A minibinder for a Rikenella bAvd-like domain-containing protein

The starting design is a helical minibinder of 73 residues that rests against a helical surface of its target, a bAvd-like domain-containing protein from Rikenella. All structures and binding outcomes described here are computed, not measured.

Target sequence: MAIYDNLEVFKASYDLLLYVFQFTPNVKRDYRYTLAEKIKDNIIELCLCIYRANGAKDRVPDIRQARERLVTIKLMCRMLTDLKQISVRQFAVVCTYTESISRQLQAWQRYSEKVKAEQQAAAVPHA

Starting binder sequence: ESKALKEAIKKFYKYYDENADDEDFKERIKKALLNDPNIVDKMLKKFGVSLKDPKDKKDFYDSMALYVFWRDD

A model of the two together, with the target as the first chain:
Amino acid sequence: MAIYDNLEVFKASYDLLLYVFQFTPNVKRDYRYTLAEKIKDNIIELCLCIYRANGAKDRVPDIRQARERLVTIKLMCRMLTDLKQISVRQFAVVCTYTESISRQLQAWQRYSEKVKAEQQAAAVPHA
Amino acid sequence: ESKALKEAIKKFYKYYDENADDEDFKERIKKALLNDPNIVDKMLKKFGVSLKDPKDKKDFYDSMALYVFWRDD
Repeated sequence: MAIYDNLEVFKASYDLLLYVFQFTPNVKRDYRYTLAEKIKDNIIELCLCIYRANGAKDRVPDIRQARERLVTIKLMCRMLTDLKQISVRQFAVVCTYTESISRQLQAWQRYSEKVKAEQQAAAVPHA
Repeated sequence: ESKALKEAIKKFYKYYDENADDEDFKERIKKALLNDPNIVDKMLKKFGVSLKDPKDKKDFYDSMALYVFWRDD
């Protein structure tokens, strides 16, 4: 992933994955191979959505999917918190990552929508 | 005690909501919740509430953090 190492949103998503990998071994067995595993899968998919968006002609669908994955990740981490499997402080750290990623994805989506609209407007003759 | 805990939580929610349109305020609170080991005692002093039981102080921290971080997506 050398060409994507400097992307801030990809790095933030990858760091979130690493953080989740650090605490999930301490999750009770009943939740480790179910809920915790699904959280990790969703973060991997978030990373893949960002990768695909970077290479796509129209980036909006993949950015939108990435944002949906992020909502799911935060919800599932809240579930672990409610189940007393991670601390509220650990949940707050997750939220710091998800807030940073969310802001970057929103900005990227708005930029991508602007580019698409400008391409459509360029087909109109002008002075 | 449980009554003092409920009072502290209620005062924090009001304090946060009154300033929720101020992005600098929200960032300061989030940073304090993550990085200031004295945040619980500072907020208790601000609200004039005393919590003697360490469990109540932990519950107060948890309530503040959940209110701030869960809401801010």

The binder's fourth helix supplies most of the packing. Asp62 lies against target Val88, Leu66 against target Arg78, Val88 and Phe91, Phe69 against target Ala92 and Cys95, and Trp70 against target Lys74, Leu75, Arg78 and Phe91. Target Lys74 also makes backbone hydrogen bonds with Phe69 and Trp70 and a salt bridge with Asp73.

On the binder's second helix, Lys30 forms a salt bridge with target Glu99, while Leu34 touches target Ala92 and has a backbone hydrogen bond to target Arg89. Binder Glu27 and Asp72 sit near the like charge of Glu99. Throughout, residues numbered 74 or higher belong to the target and the rest to the binder.

Trial 1 is D62E+A65G, where Asp62 rests on target Val88 and Ala65 only grazes it. The pair probably leaves the binder holding the target far less tightly, according to the prediction, and is dropped. No reliable pose emerges. Glycine may destabilize the fourth helix, or the longer glutamate may fit poorly beside Val88.

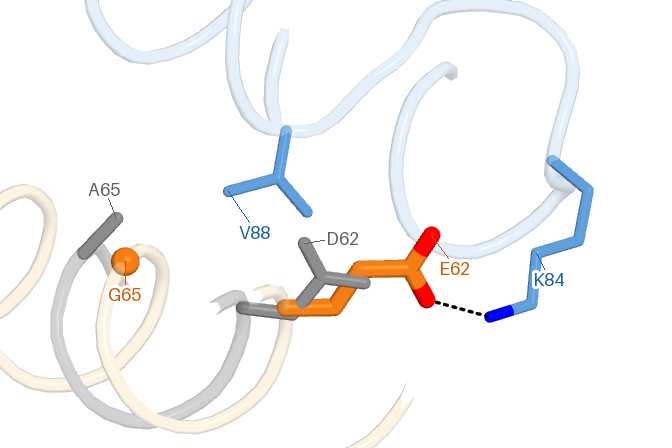
D62E+A65G beside target Lys84 and Val88, with old side chains in gray, new ones in orange and target residues in blue. These views use one predicted model apiece and draw its polar contacts as dashes; the text follows the consensus of the predictions, so the two can differ.

Trial 2 is Y61W, at a fourth-helix tyrosine that just brushes target Arg89. Predicted binding improves greatly, and this becomes the running best. Trp61 packs against both Val88 and Arg89, although Leu34 loses its contact with Ala92. The larger indole ring likely covers nonpolar surface on the valine and the arginine's stem that tyrosine leaves exposed.

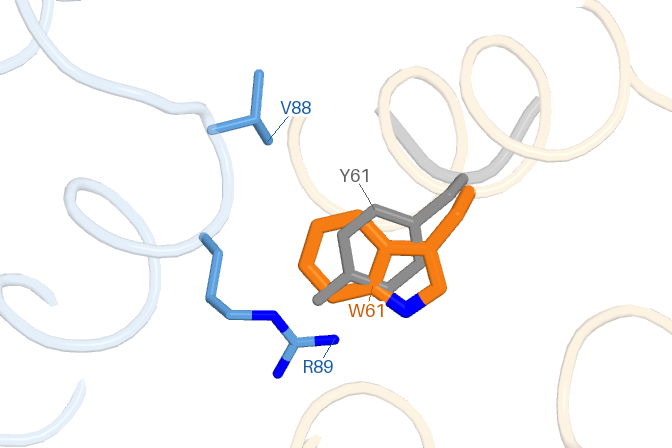
Y61W with target Val88 and Arg89.

Trial 3, R28N, changes a second-helix arginine with no lasting target contact. For modelled binding, the substitution is about neutral, and it is not kept. Asn28 also stays clear of the target, which may explain the tolerance. Elsewhere, Asp73 comes near the like charge of target Glu99.

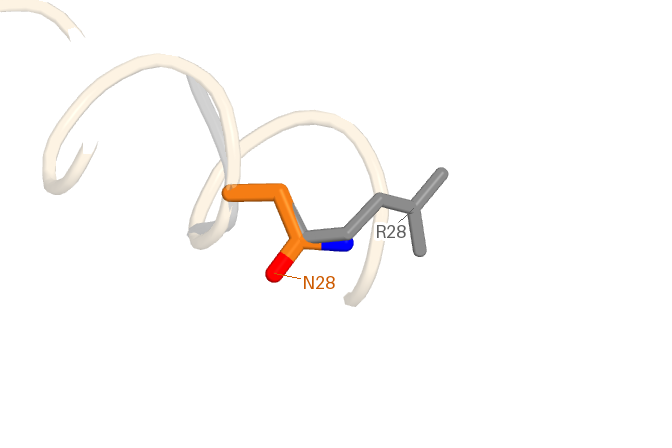
R28N, with no target residue near enough to draw.

Trial 4 is L33E+D72P. Leu33, on the second helix, lightly touches target Arg89, and Asp72, in the tail, lightly touches target Lys74. The model reports severely impaired binding, so the running best stands. Neither new residue holds a target contact, and the Leu34 hydrogen bond to Arg89 disappears. Lys31 approaches the like charge of Arg103, while Phe69 gains contact with Glu99. These scattered changes suggest a shifted binder, which either the new charge or the rigid proline could cause.

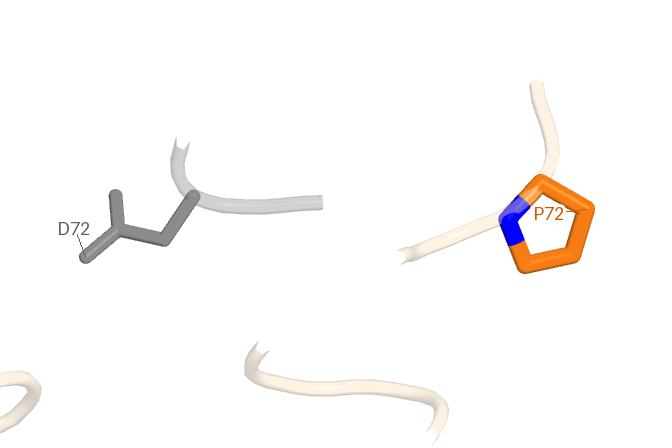
D72P, with the old binder laid onto the new pose and no target residue in drawing range.

Trial 5, L34G+W61E, replaces the leucine hydrogen-bonded to target Arg89 and the tryptophan covering Val88 and Arg89. With both introduced, the predicted verdict is a large impairment, and they are discarded. The complex cannot be placed with confidence. Removing a large nonpolar side chain from each contacting helix plausibly costs too much packing.

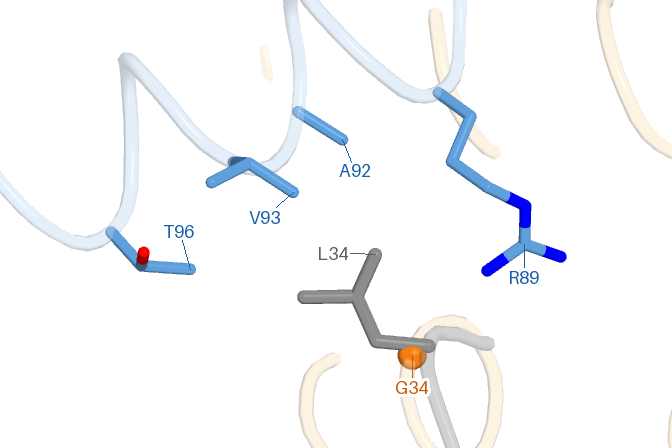
L34G laid onto the earlier design's pose, with target Arg89, Ala92, Val93 and Thr96.

Trial 6 is K45E+R71G+D72S. Lys45 on the third helix and Arg71 on the fourth have no stable target contact, and Asp72 grazes target Lys74. The computed outcome against the running best is a gain, and all three carry forward. Ser72 makes a backbone hydrogen bond to Lys74 and Trp70 regains its own, while Glu45 and Gly71 stay off the target. A small neutral residue may settle more easily than aspartate near acidic Glu99, but the trial does not isolate serine's share.

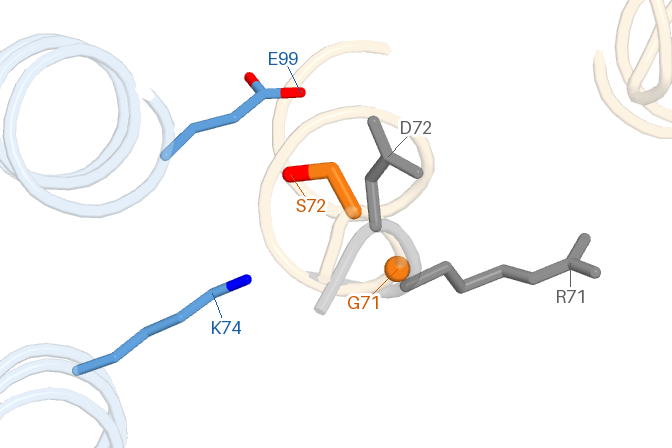
R71G+D72S with target Lys74 and Glu99.

Trial 7, L34Q+D62I, alters the leucine bonded to target Arg89 and the aspartate on target Val88. The variant is expected to bind much less tightly and is set aside. Without a trustworthy pose the cause is uncertain: polar glutamine may suit the leucine's surroundings poorly, or branched isoleucine may crowd position 62.

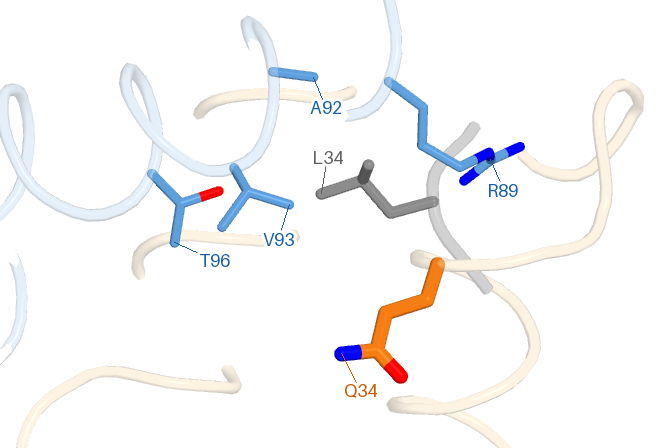
L34Q with target Arg89, Ala92, Val93 and Thr96.

Trial 8 is E27T, at the glutamate near target Glu99. Predicted binding holds about level, and the running best keeps Glu27. Threonine removes the like-charge pairing and makes no steady contact of its own, suggesting that this repulsion costs little.

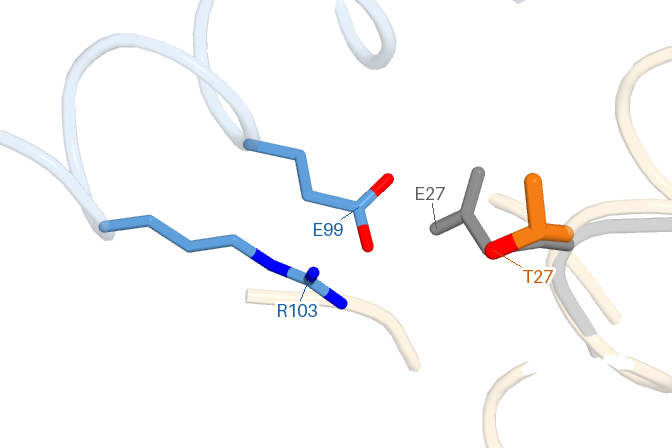
E27T with target Glu99 and Arg103.

Trial 9 is D62I+F69M. Asp62 touches target Val88, while Phe69 lies on Ala92 and Cys95 and has a backbone bond to Lys74. For predicted binding the pair is highly detrimental, and it is dropped. The model finds no dependable arrangement. Both substitutions reshape the packing face of the fourth helix, so either could contribute.

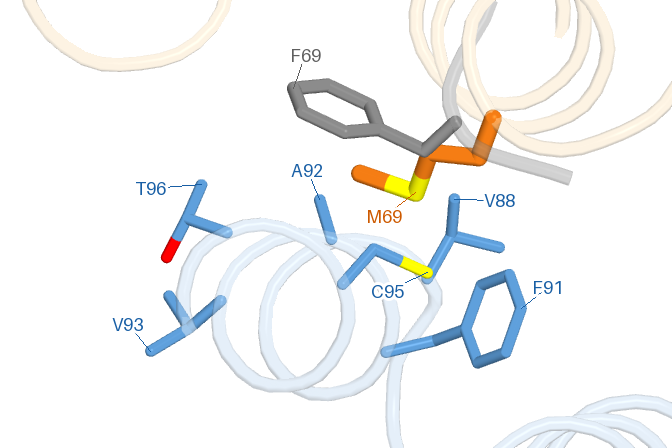
F69M laid onto the earlier design's pose, among target residues including Phe91, Ala92 and Cys95.

Trial 10, K30N, replaces the lysine salt-bridged to target Glu99. The model gives impaired binding, and Lys30 stays. Asn30 has no steady target contact. Ser72 gains a hydrogen bond to Lys74 and Glu27 no longer sits close to Glu99, but these evidently do not compensate. Asparagine probably lacks both the reach and the charge to pair with the glutamate.

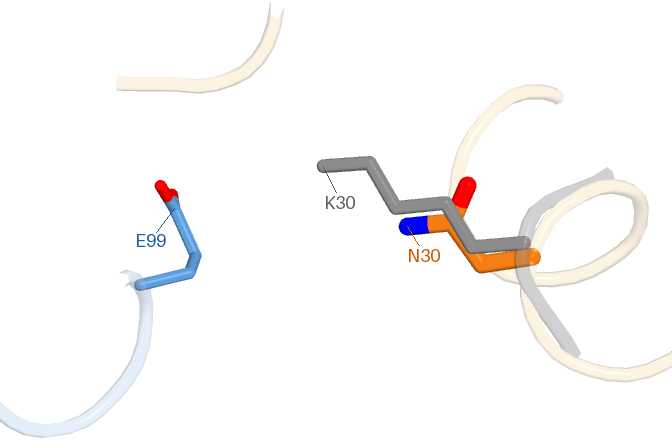
K30N with target Glu99.

Trial 11, E1M+G71R, changes the binder's first residue and restores arginine at 71; neither old residue keeps contact with the target. When the two are introduced, the computed verdict is improvement, giving a new running best. Met1 and Arg71 make no steady contact either, so the interface does not explain the gain. Arginine may support the end of the helix better than glycine, though its effect is not separated from methionine's.

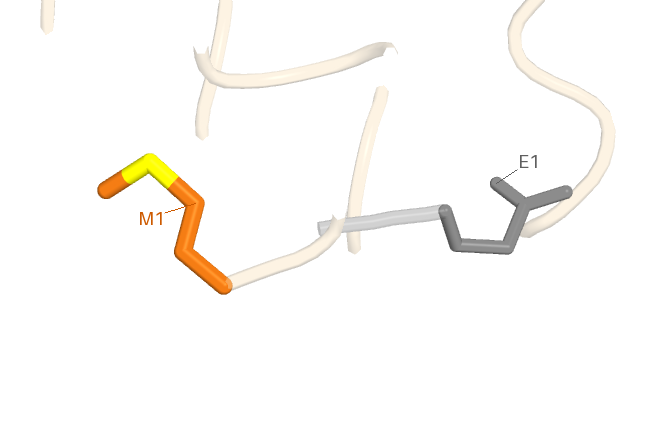
E1M, with the old binder laid onto the new pose and no target residue close enough to show.

Trial 12 is L34Y+W61D, at the leucine bonded to target Arg89 and the tryptophan lying on Val88 and Arg89. Relative to the running best, the predicted outcome is a heavy loss, and neither is retained. No convincing pose results. Aspartate likely cannot replace the indole's broad surface, and tyrosine may be too bulky at 34.

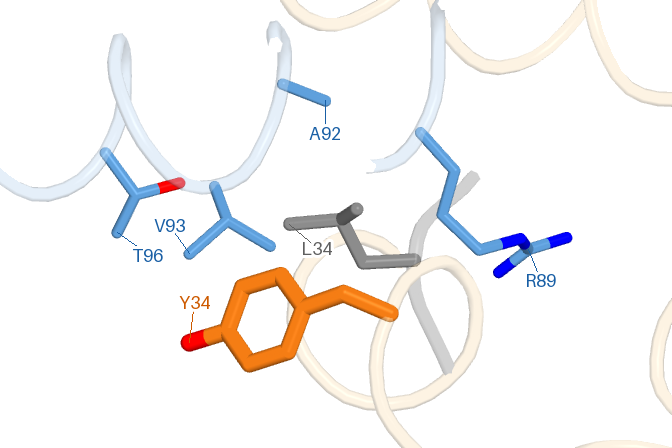
L34Y with target Arg89, Ala92, Val93 and Thr96.

Trial 13 is E27D+L66F+F69A. Glu27 is near target Glu99, Leu66 sits against Arg78, Val88 and Phe91, and Phe69 covers Ala92 and Cys95. The modelled variant binds far less tightly and is discarded. Its placement is uncertain, but enlarging one central side chain while truncating another could spoil the fit of the whole helix.

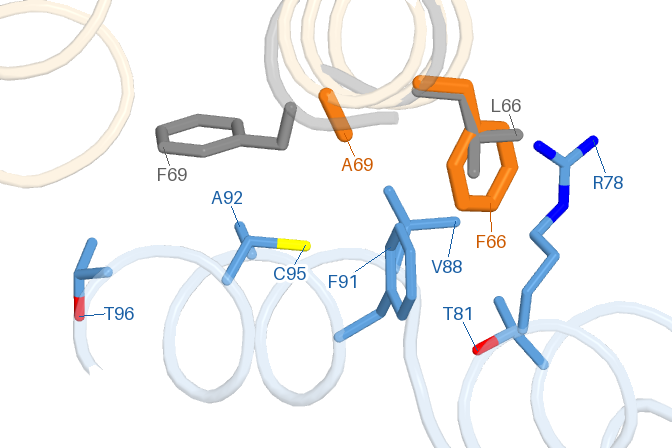
L66F+F69A laid onto the earlier design's pose, with target residues including Arg78, Val88, Phe91, Ala92 and Cys95.

Trial 14 is M43F+S72D. Met43, on the third helix, has no regular target contact, and Ser72 has its backbone bond to target Lys74. Predicted binding worsens, leaving the running best unchanged. Phe43 stays off the target, and Asp72 only skims Lys74 and Glu99, without the bond. This agrees with serine being preferable to aspartate here, although Phe43 could also disturb the binder's own packing.

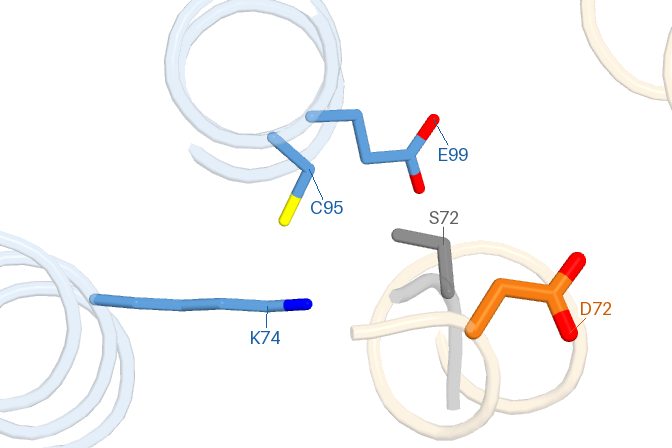
S72D with target Lys74, Cys95 and Glu99.

Trial 15 is K30Q+L33E+S72N. Lys30 pairs with target Glu99 and lies near the like charge of Arg103, Leu33 brushes Arg89, and Ser72 bonds to Lys74. For computed binding the set is very harmful, and it is not kept. There is no reliable pose to inspect. Losing the positive charge at 30 probably contributes, and L33E has now appeared in two large losses, neither time alone.

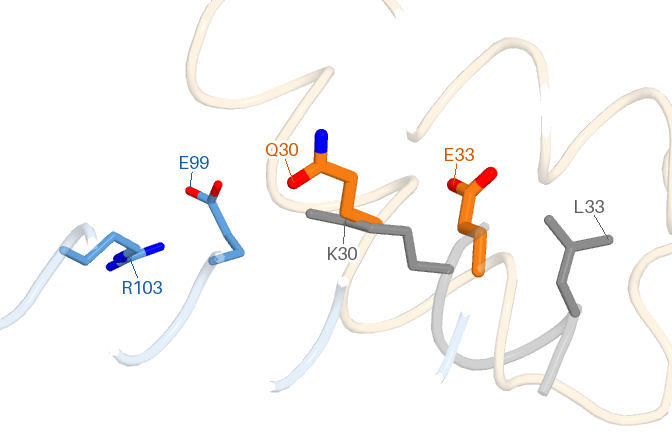
K30Q+L33E with target Glu99 and Arg103.

Trial 16 is F69M alone, replacing the ring on target Ala92 and Cys95. The model returns weaker binding, so Phe69 remains. Methionine keeps both packing partners and the backbone bond to Lys74, so the contacts do not account for the loss. A rigid, flat ring may fill this patch better than a flexible chain.

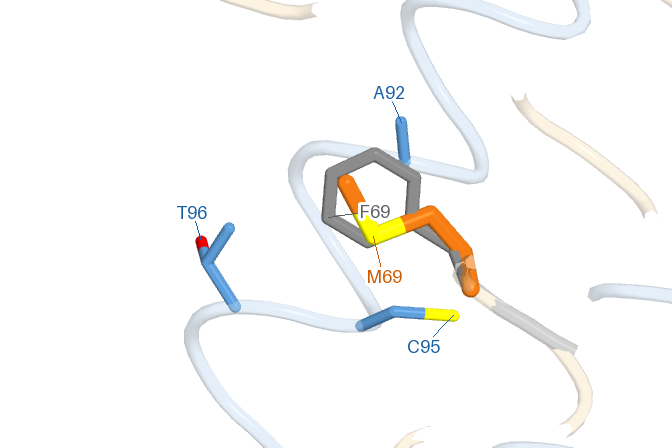
F69M with target Ala92, Cys95 and Thr96.

Trial 17 is F69V+W70F. Phe69 covers target Ala92 and Cys95, Trp70 meets Lys74, Leu75, Arg78 and Phe91, and both have backbone bonds to Lys74. With these changes, the expected verdict is severe impairment, and they are dropped. The binder has no well-defined position. Shrinking both neighboring aromatics likely leaves too little surface to bury.

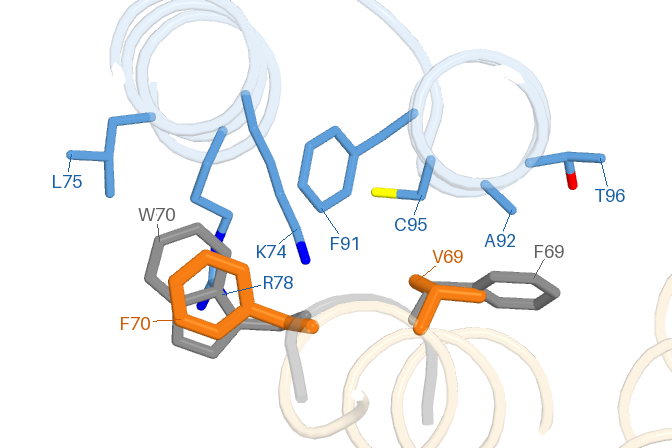
F69V+W70F with target residues including Lys74, Leu75, Arg78, Phe91, Ala92 and Cys95.

Trial 18 is W61E alone, at the tryptophan on target Val88 and Arg89. Compared with the running best, the predicted outcome is a loss, and Trp61 stays. Glu61 forms no lasting contact, even with positively charged Arg89. This patch appears to reward broad packing more than an opposite charge.

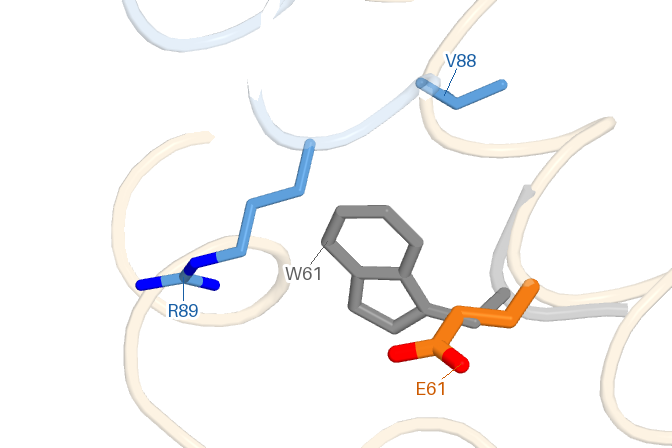
W61E with target Val88 and Arg89.

Trial 19 is K30Q+L34M+F69D, changing the lysine paired with target Glu99, the leucine bonded to Arg89 and the ring on Ala92 and Cys95. The variant is predicted to hold the target far less tightly and is not carried forward. No credible pose is found. A charge on a nonpolar patch and a lost salt bridge are both plausible causes, and methionine's part is unknown.

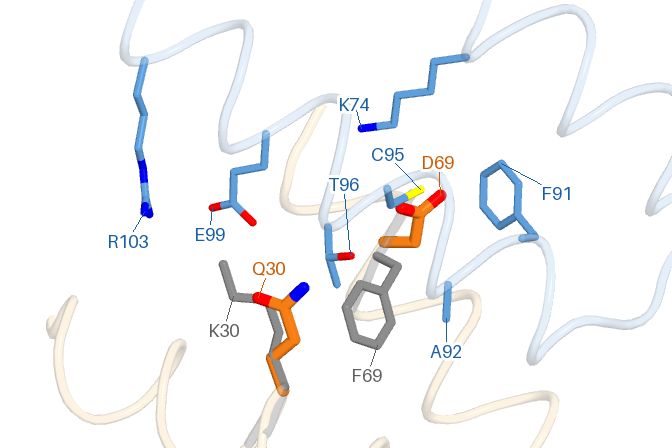
K30Q+F69D laid onto the earlier design's pose, with target residues including Ala92, Cys95, Glu99 and Arg103.

The best design overall comes from trial 11. It differs from the start by E1M+K45E+Y61W+D72S, with position 71 back to arginine. Its interface is modelled with confidence, and its predicted binding is far better than the starting design's. Of its substitutions, only Y61W is tested alone.

Final binder sequence: MSKALKEAIKKFYKYYDENADDEDFKERIKKALLNDPNIVDKMLEKFGVSLKDPKDKKDFWDSMALYVFWRSD

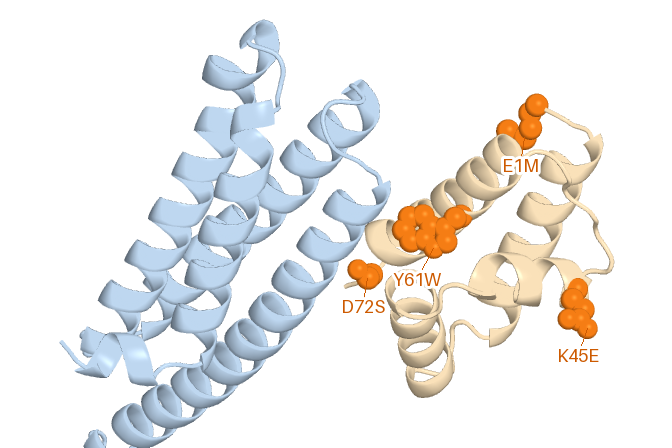
The whole final complex, with the target in pale blue, the binder in pale orange and side chains that differ from the start as orange spheres.

The predictions favor a binder that presents large nonpolar side chains along its fourth helix. The clearest preferences are tryptophan at 61 against target Val88 and Arg89, phenylalanine at 69 against target Ala92 and Cys95, and, on the second helix, lysine at 30 to pair with target Glu99. Single substitutions support each. Leu33, Leu34, Asp62, Leu66 and Trp70 are worth keeping, though they are only ever changed in combinations. In the tail, serine at 72, with its backbone bond to target Lys74, accompanies the better designs.

The predictions disfavor an acidic residue at 61, a smaller or more flexible side chain at 69, and loss of the positive charge at 30. Less directly, they warn against glutamate at 33, glycine at 65, and aspartate or proline at 72. Binder positions 27 and 28 each accept the neutral polar replacement tried, with little change in predicted binding.